# Fitting a Minibinder to a DUF2849 Protein

How do you cover a greasy patch without stranding the charges beside it? This site on a bacterial DUF2849 domain-containing protein mixes isoleucine, valine and leucine with lysine, arginine and glutamate. Nonpolar side chains gain from burial, while charged ones need water or a partner.

Target sequence: MNLITGNDLKTGAVTWWTGDGWSTLIEDAVDAGDDAEAIATREEAARRVNVPYVVEAAPGPDGTPRPSHIKERVRALGPTVRPDLTLKPDDPQAIEQVI

Starting binder, 91 residues: SRQQYAAALADISGYEKMVEELIKKAKRKVKAARGTASENELKVILQDLKVLLGFVKAVKRAKGFTLDKLRKARDAIKQFMEMEKKDLEAQ

Modelled complex:
């Protein structure tokens, strides 16, 4: 799977391409396939996302995309938690998604 | 062993301090880069470091970790930190 991630221009939140927009939830992310780089370039040029790039992923448990690299797996946890909380205290499942 | 677990936690605490220092550096660089081409890249690095710090704190609060899981989390923290440090220094 080729996901596209970037940061929201207004808030800085980690965001994911949904096929027709951007979501802070990685479960909304789509496989952009071979078009991923072109979509990222288009979306940046249109100023709909900041610093977008293509991420390799595979389907995870429940079908939620799992990025191949640790950095993106940690990014995937960010905005699903409140801005003042990245992860819930003592939430071992969130940590398990990264490792 | 208890010693190995404590050593892994000490490593993570060392990385936490390094991430906090990188955040301070990133904030200064964002402020200095206001209105330049570098500003947006620096803001992304700052946001990534804040996300990483949140993960570090969650790992340190976690209960019931095996030594193997704690070491995997430590290694994940180090990997992410080194990538962001490299990006920050390149800006």

All structures and outcomes here are computed, with prediction rather than experiment deciding each verdict. Each trial modifies the reference, the best design so far, and is compared with it.

## Trial 1: V59N and F65W

Problem: Binder Val59, in helix 2, grazes target Ile95, and the binder's loop residue Phe65 rests against it. Do V59N and F65W weaken binding?

Solution: Yes, they are predicted to, so neither is kept. Asn59 still grazes target Ile95, while Trp65 meets both Ile95 and Ile99. A polar amide or a bulkier ring may suit this nonpolar patch poorly, but their effects cannot be separated.

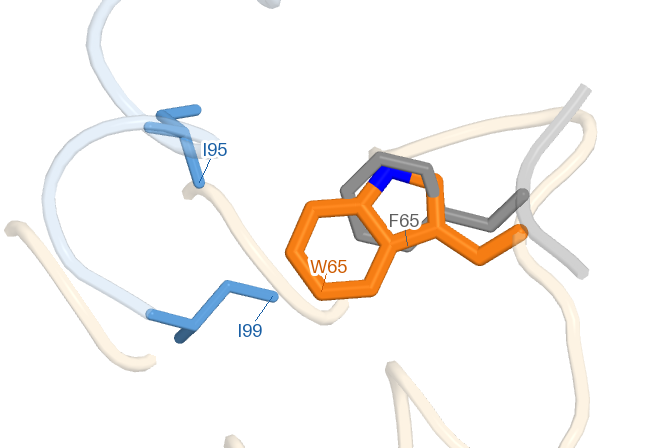
F65W beside target Ile95 and Ile99, with the old side chain gray, the new one orange and target residues blue. Dashes in these pictures mark polar contacts in a single prediction; the description keeps to bonds found in a majority of the models.

## Trial 2: K72T

Problem: Binder Lys72, in helix 3, lies against target Ile99. How would you characterise the outcome of K72T?

Solution: Predicted binding is unchanged, and the reference stands. Thr72 only brushes Ile99, suggesting that this contact contributes little.

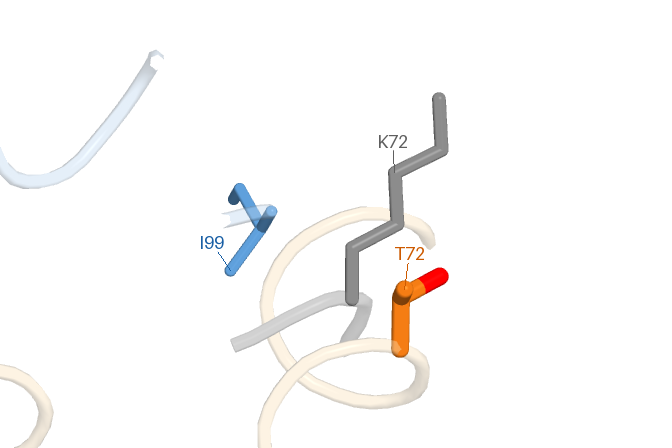
K72T beside target Ile99.

## Trial 3: E84W and D87E

Problem: Binder Glu84 and Asp87, in helix 3, both form salt bridges with target Lys71. What's the verdict on E84W with D87E?

Solution: Unfavorable: weaker predicted binding, and both are dropped. Trp84 leans on Lys71, while Glu87 finds no lasting partner. Binder Asp48 also loses its bridge to Lys71 and settles against target Arg75, and binder Glu41 leaves target Val51. Depriving the lysine of acidic partners is the likely cost.

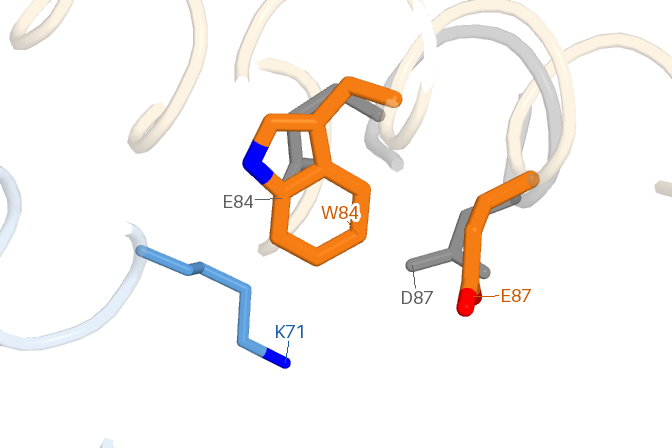
E84W and D87E around target Lys71.

## Trial 4: E41Q and A58M

Problem: In binder helix 2, Glu41 contacts target Val51, and Ala58 contacts target Ile95. Do E41Q and A58M weaken binding?

Solution: No, they strengthen predicted binding, and both enter the reference. Gln41 only skims Val51, Met58 spans target Ala94 and Ile95, and binder Asn40 gains a backbone hydrogen bond to target Asn50. Removing a charge beside valine or extending the nonpolar contact could help; this pair cannot tell us which.

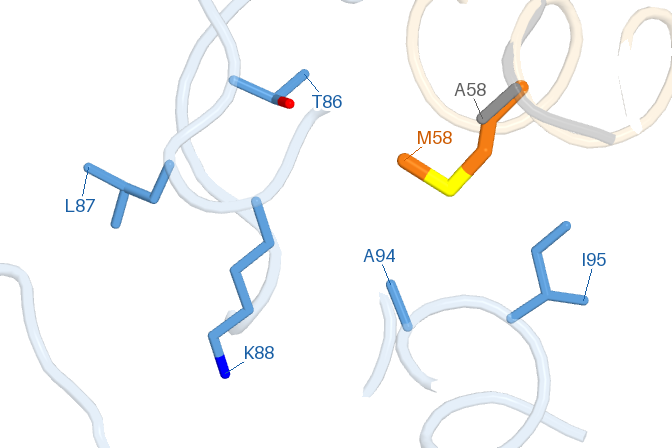
A58M among target Thr86, Leu87, Lys88, Ala94 and Ile95.

## Trial 5: K72T

Problem: Binder Lys72 still meets target Ile99 in the new reference. How would you characterise K72T here?

Solution: Computed binding is unchanged, so lysine stays. Thr72 holds the Ile99 contact, while binder Val59 loses its packing against target Ile95. Lysine's length and charge appear dispensable.

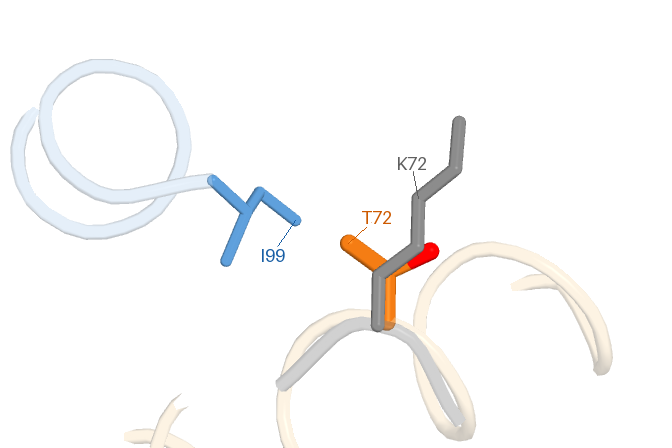
K72T next to target Ile99.

## Trial 6: V44L

Problem: Binder Val44, in helix 2, sits against target Asn7 and Val51. What's the verdict on V44L?

Solution: Unfavorable: modelled binding weakens, and valine stays. Leu44 keeps both partners, but binder Asn40 loses its packing and backbone hydrogen bond with target Asn50. The longer side chain may nudge the neighboring helical turn away from the target.

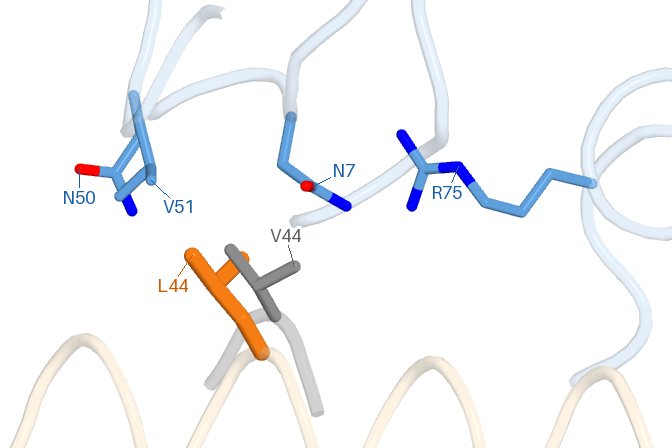
V44L with target Asn7, Asn50, Val51 and Arg75.

## Trial 7: L53K and K57M

Problem: Binder Leu53 and Lys57, in helix 2, have no consistent target partners. Do L53K and K57M weaken binding?

Solution: No, predicted binding looks unaffected, and neither is adopted. Neither new side chain engages the target. Binder Asn40 loses its hydrogen bond to target Asn50, so that bond alone probably does not explain the V44L result.

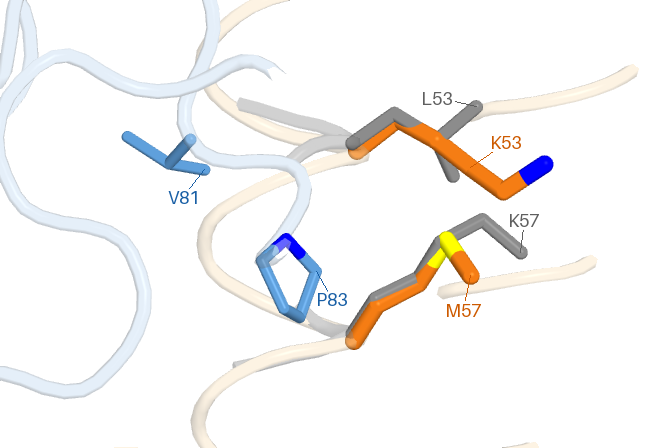
L53K and K57M with target Val81 and Pro83.

## Trial 8: Q91N

Problem: Gln91, at the binder's C-terminus, makes no stable target contact. How would you characterise Q91N?

Solution: Binding is predicted to be unchanged, and glutamine remains. The shorter amide is also unengaged, presumably too distant to matter.

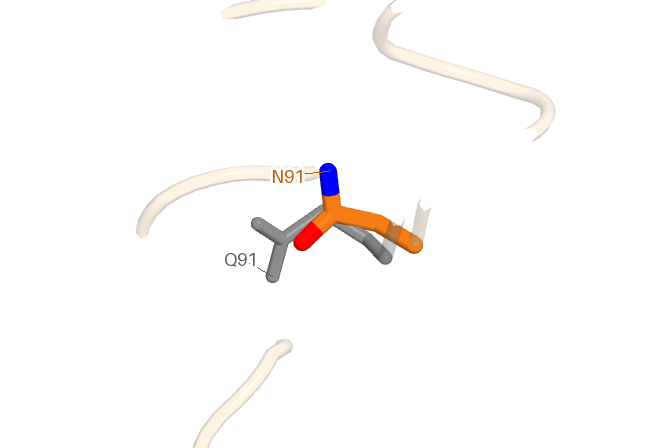
Q91N, with no target residue near enough to draw.

## Trial 9: F65L

Problem: The binder's loop residue Phe65 presses against target Ile95. What's the verdict on F65L?

Solution: Favorable: stronger predicted binding, and F65L joins the reference. Leu65 touches the same Ile95, so contacts alone do not explain the gain. A smaller aliphatic group may fit more comfortably, consistent with the setback for the pair containing tryptophan.

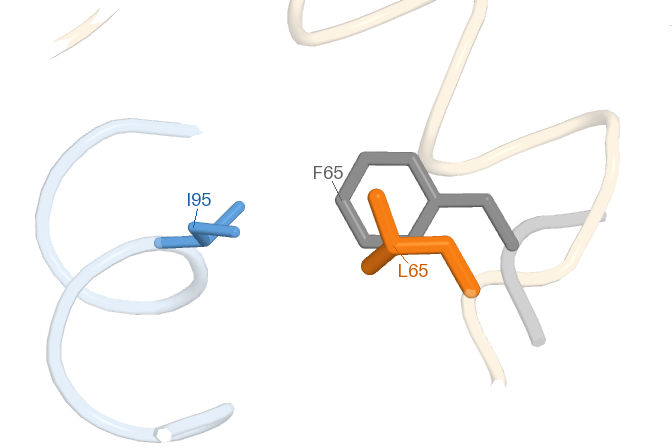
F65L beside target Ile95.

## Trial 10: K57R

Problem: In this reference, binder Lys57 rests on target Pro83. Does K57R weaken binding?

Solution: No, computed binding looks unaffected, and lysine is retained. Arg57 keeps the charge but has no persistent contact, suggesting that touching Pro83 is worth little.

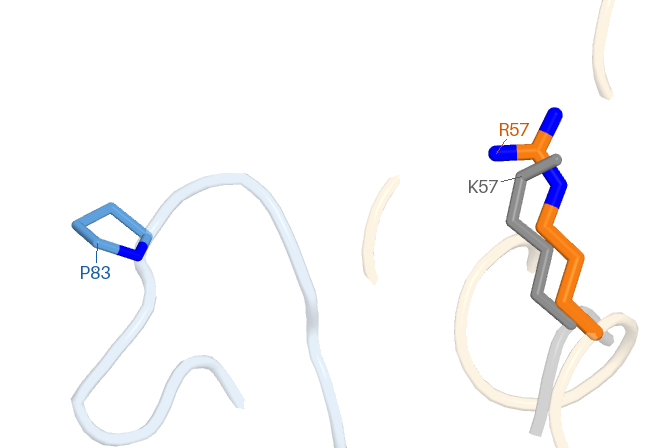
K57R with target Pro83.

## Trial 11: F80V

Problem: Binder Phe80, in helix 3, lies across target Lys71 and Val74. How would you characterise F80V?

Solution: Predicted binding improves, and F80V is carried forward. Val80 contacts target Ile70 instead. The ring may crowd this spot, whereas a compact side chain could let the helices seat better.

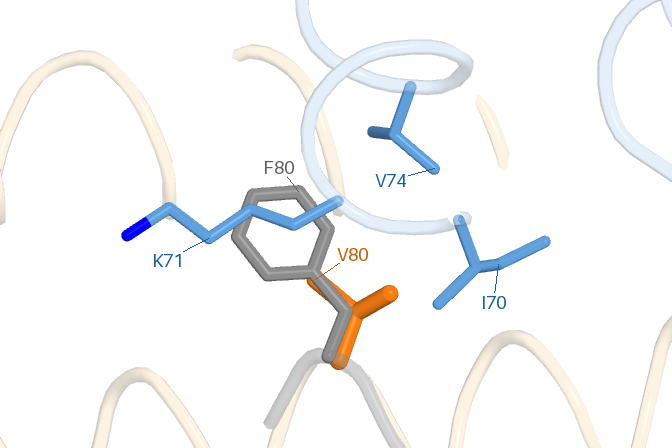
F80V with target Ile70, Lys71 and Val74.

## Trial 12: L53A

Problem: Binder Leu53, in helix 2, lacks a regular target partner. What's the verdict on L53A?

Solution: Indifferent: no real change is predicted, and leucine stays. Ala53 is equally unengaged, as expected for a position outside the interface.

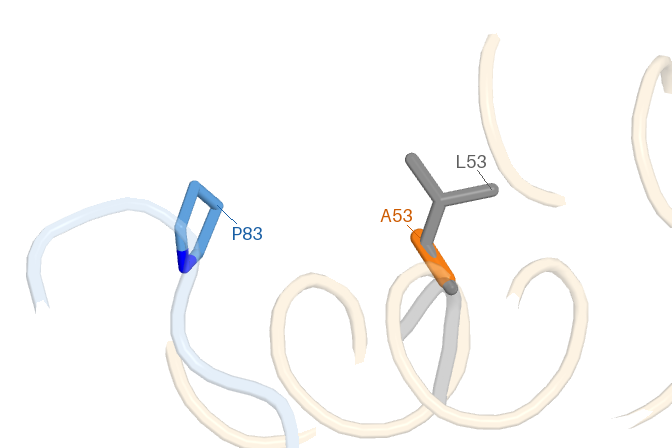
L53A with target Pro83.

## Trial 13: A76Y

Problem: Binder Ala76, in helix 3, touches target Ile70. Does A76Y weaken binding?

Solution: No, modelled binding looks unaffected, and the reference holds. Tyr76 reaches target Ile70 and Ile99, and binder Lys72 gains a hydrogen bond to the Ile99 backbone. The added contacts bring no evident benefit, perhaps because accommodating the ring has its own cost.

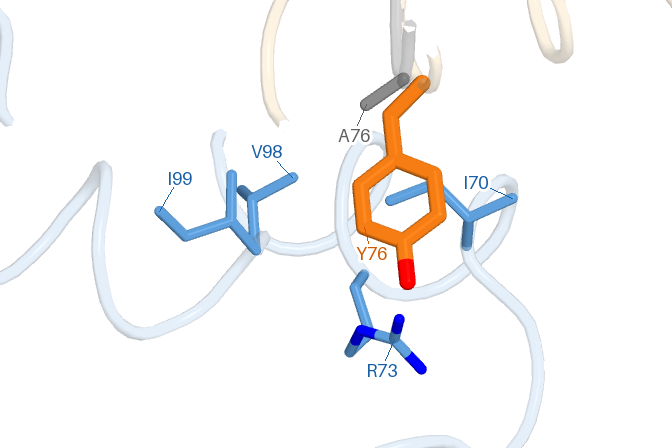
A76Y among target Ile70, Arg73, Val98 and Ile99.

## Trial 14: M58A

Problem: Binder Met58, in helix 2, covers target Ala94 and Ile95. How would you characterise the reversal M58A?

Solution: Predicted binding is unchanged, so methionine remains. Ala58 merely brushes target Pro89 and Ile95. Methionine's reach seems unnecessary, which points toward E41Q in trial 4, although the reference has since changed.

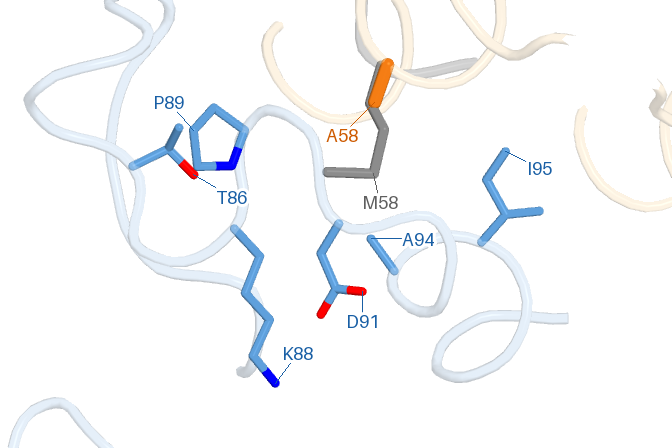
M58A among target Thr86, Lys88, Pro89, Asp91, Ala94 and Ile95.

## Trial 15: D68E

Problem: Binder Asp68, in helix 3, has no sustained target contact. What's the verdict on D68E?

Solution: Indifferent: no real change in computed binding, and aspartate stays. Glu68 extends the same charge but apparently still reaches no partner.

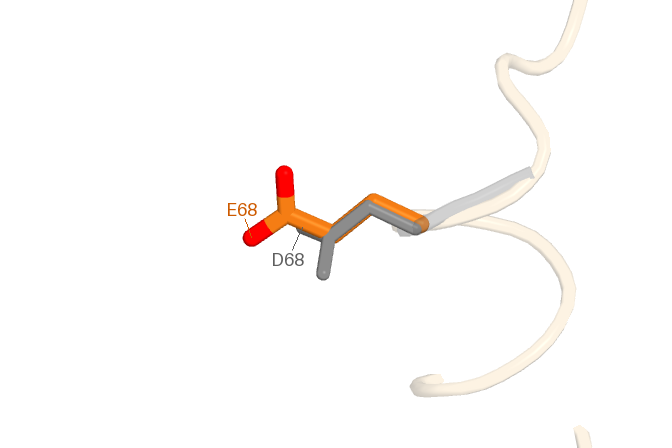
D68E, with no target residue close enough to show.

## Trial 16: A62K

Problem: The binder's loop residue Ala62 lightly touches target Ile95. Does A62K weaken binding?

Solution: No, predicted binding looks unaffected, and the substitution is left out. Lys62 makes fuller contact with Ile95, but a charge near nonpolar surface may offset any gain.

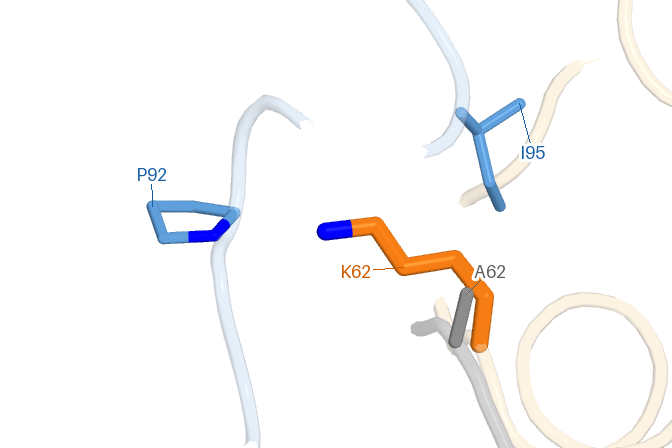
A62K beside target Pro92 and Ile95.

## The resulting design

The best design carries E41Q, A58M, F65L and F80V. It ranks far above the start in predicted binding, and its interface is modelled with confidence.

Final sequence: SRQQYAAALADISGYEKMVEELIKKAKRKVKAARGTASENQLKVILQDLKVLLGFVKMVKRAKGLTLDKLRKARDAIKQVMEMEKKDLEAQ

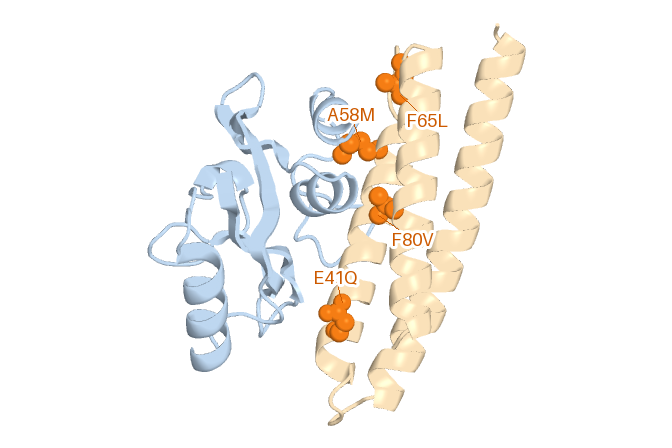
The final complex, with the target pale blue, the binder pale orange and the E41Q, A58M, F65L and F80V side chains as orange spheres.

## What does this target want?

The predictions favor a nonpolar core of well-fitted side chains. Binder Val51 meets target Val74 and Gly78, and binder Phe55 covers target Leu77, Ile95 and Val98, though neither is varied here. Binder Met58, Val59 and Leu65 gather around target Ile95, while binder Ala76, Gln79 and Val80 face target Ile70. The clearest preferences are leucine at binder position 65 and valine at 80, each over phenylalanine, and valine over leucine at 44.

Around that core, the modelled interface pairs opposite charges: binder Asp48 with target Arg75, binder Asp87 with target Lys71, and binder Lys69 with target Glu96. Binder Asn40 holds target Asn50, and neutral glutamine may be preferable at binder position 41.

The predictions discourage extra bulk at binder positions 44, 65 and 80, the V59N and F65W combination, and stripping acidic partners from target Lys71. They are indifferent to the substitutions tried at binder positions 53, 57, 62, 68, 72, 76 and 91, and to alanine at 58. On this surface, they reward fit more than added contact.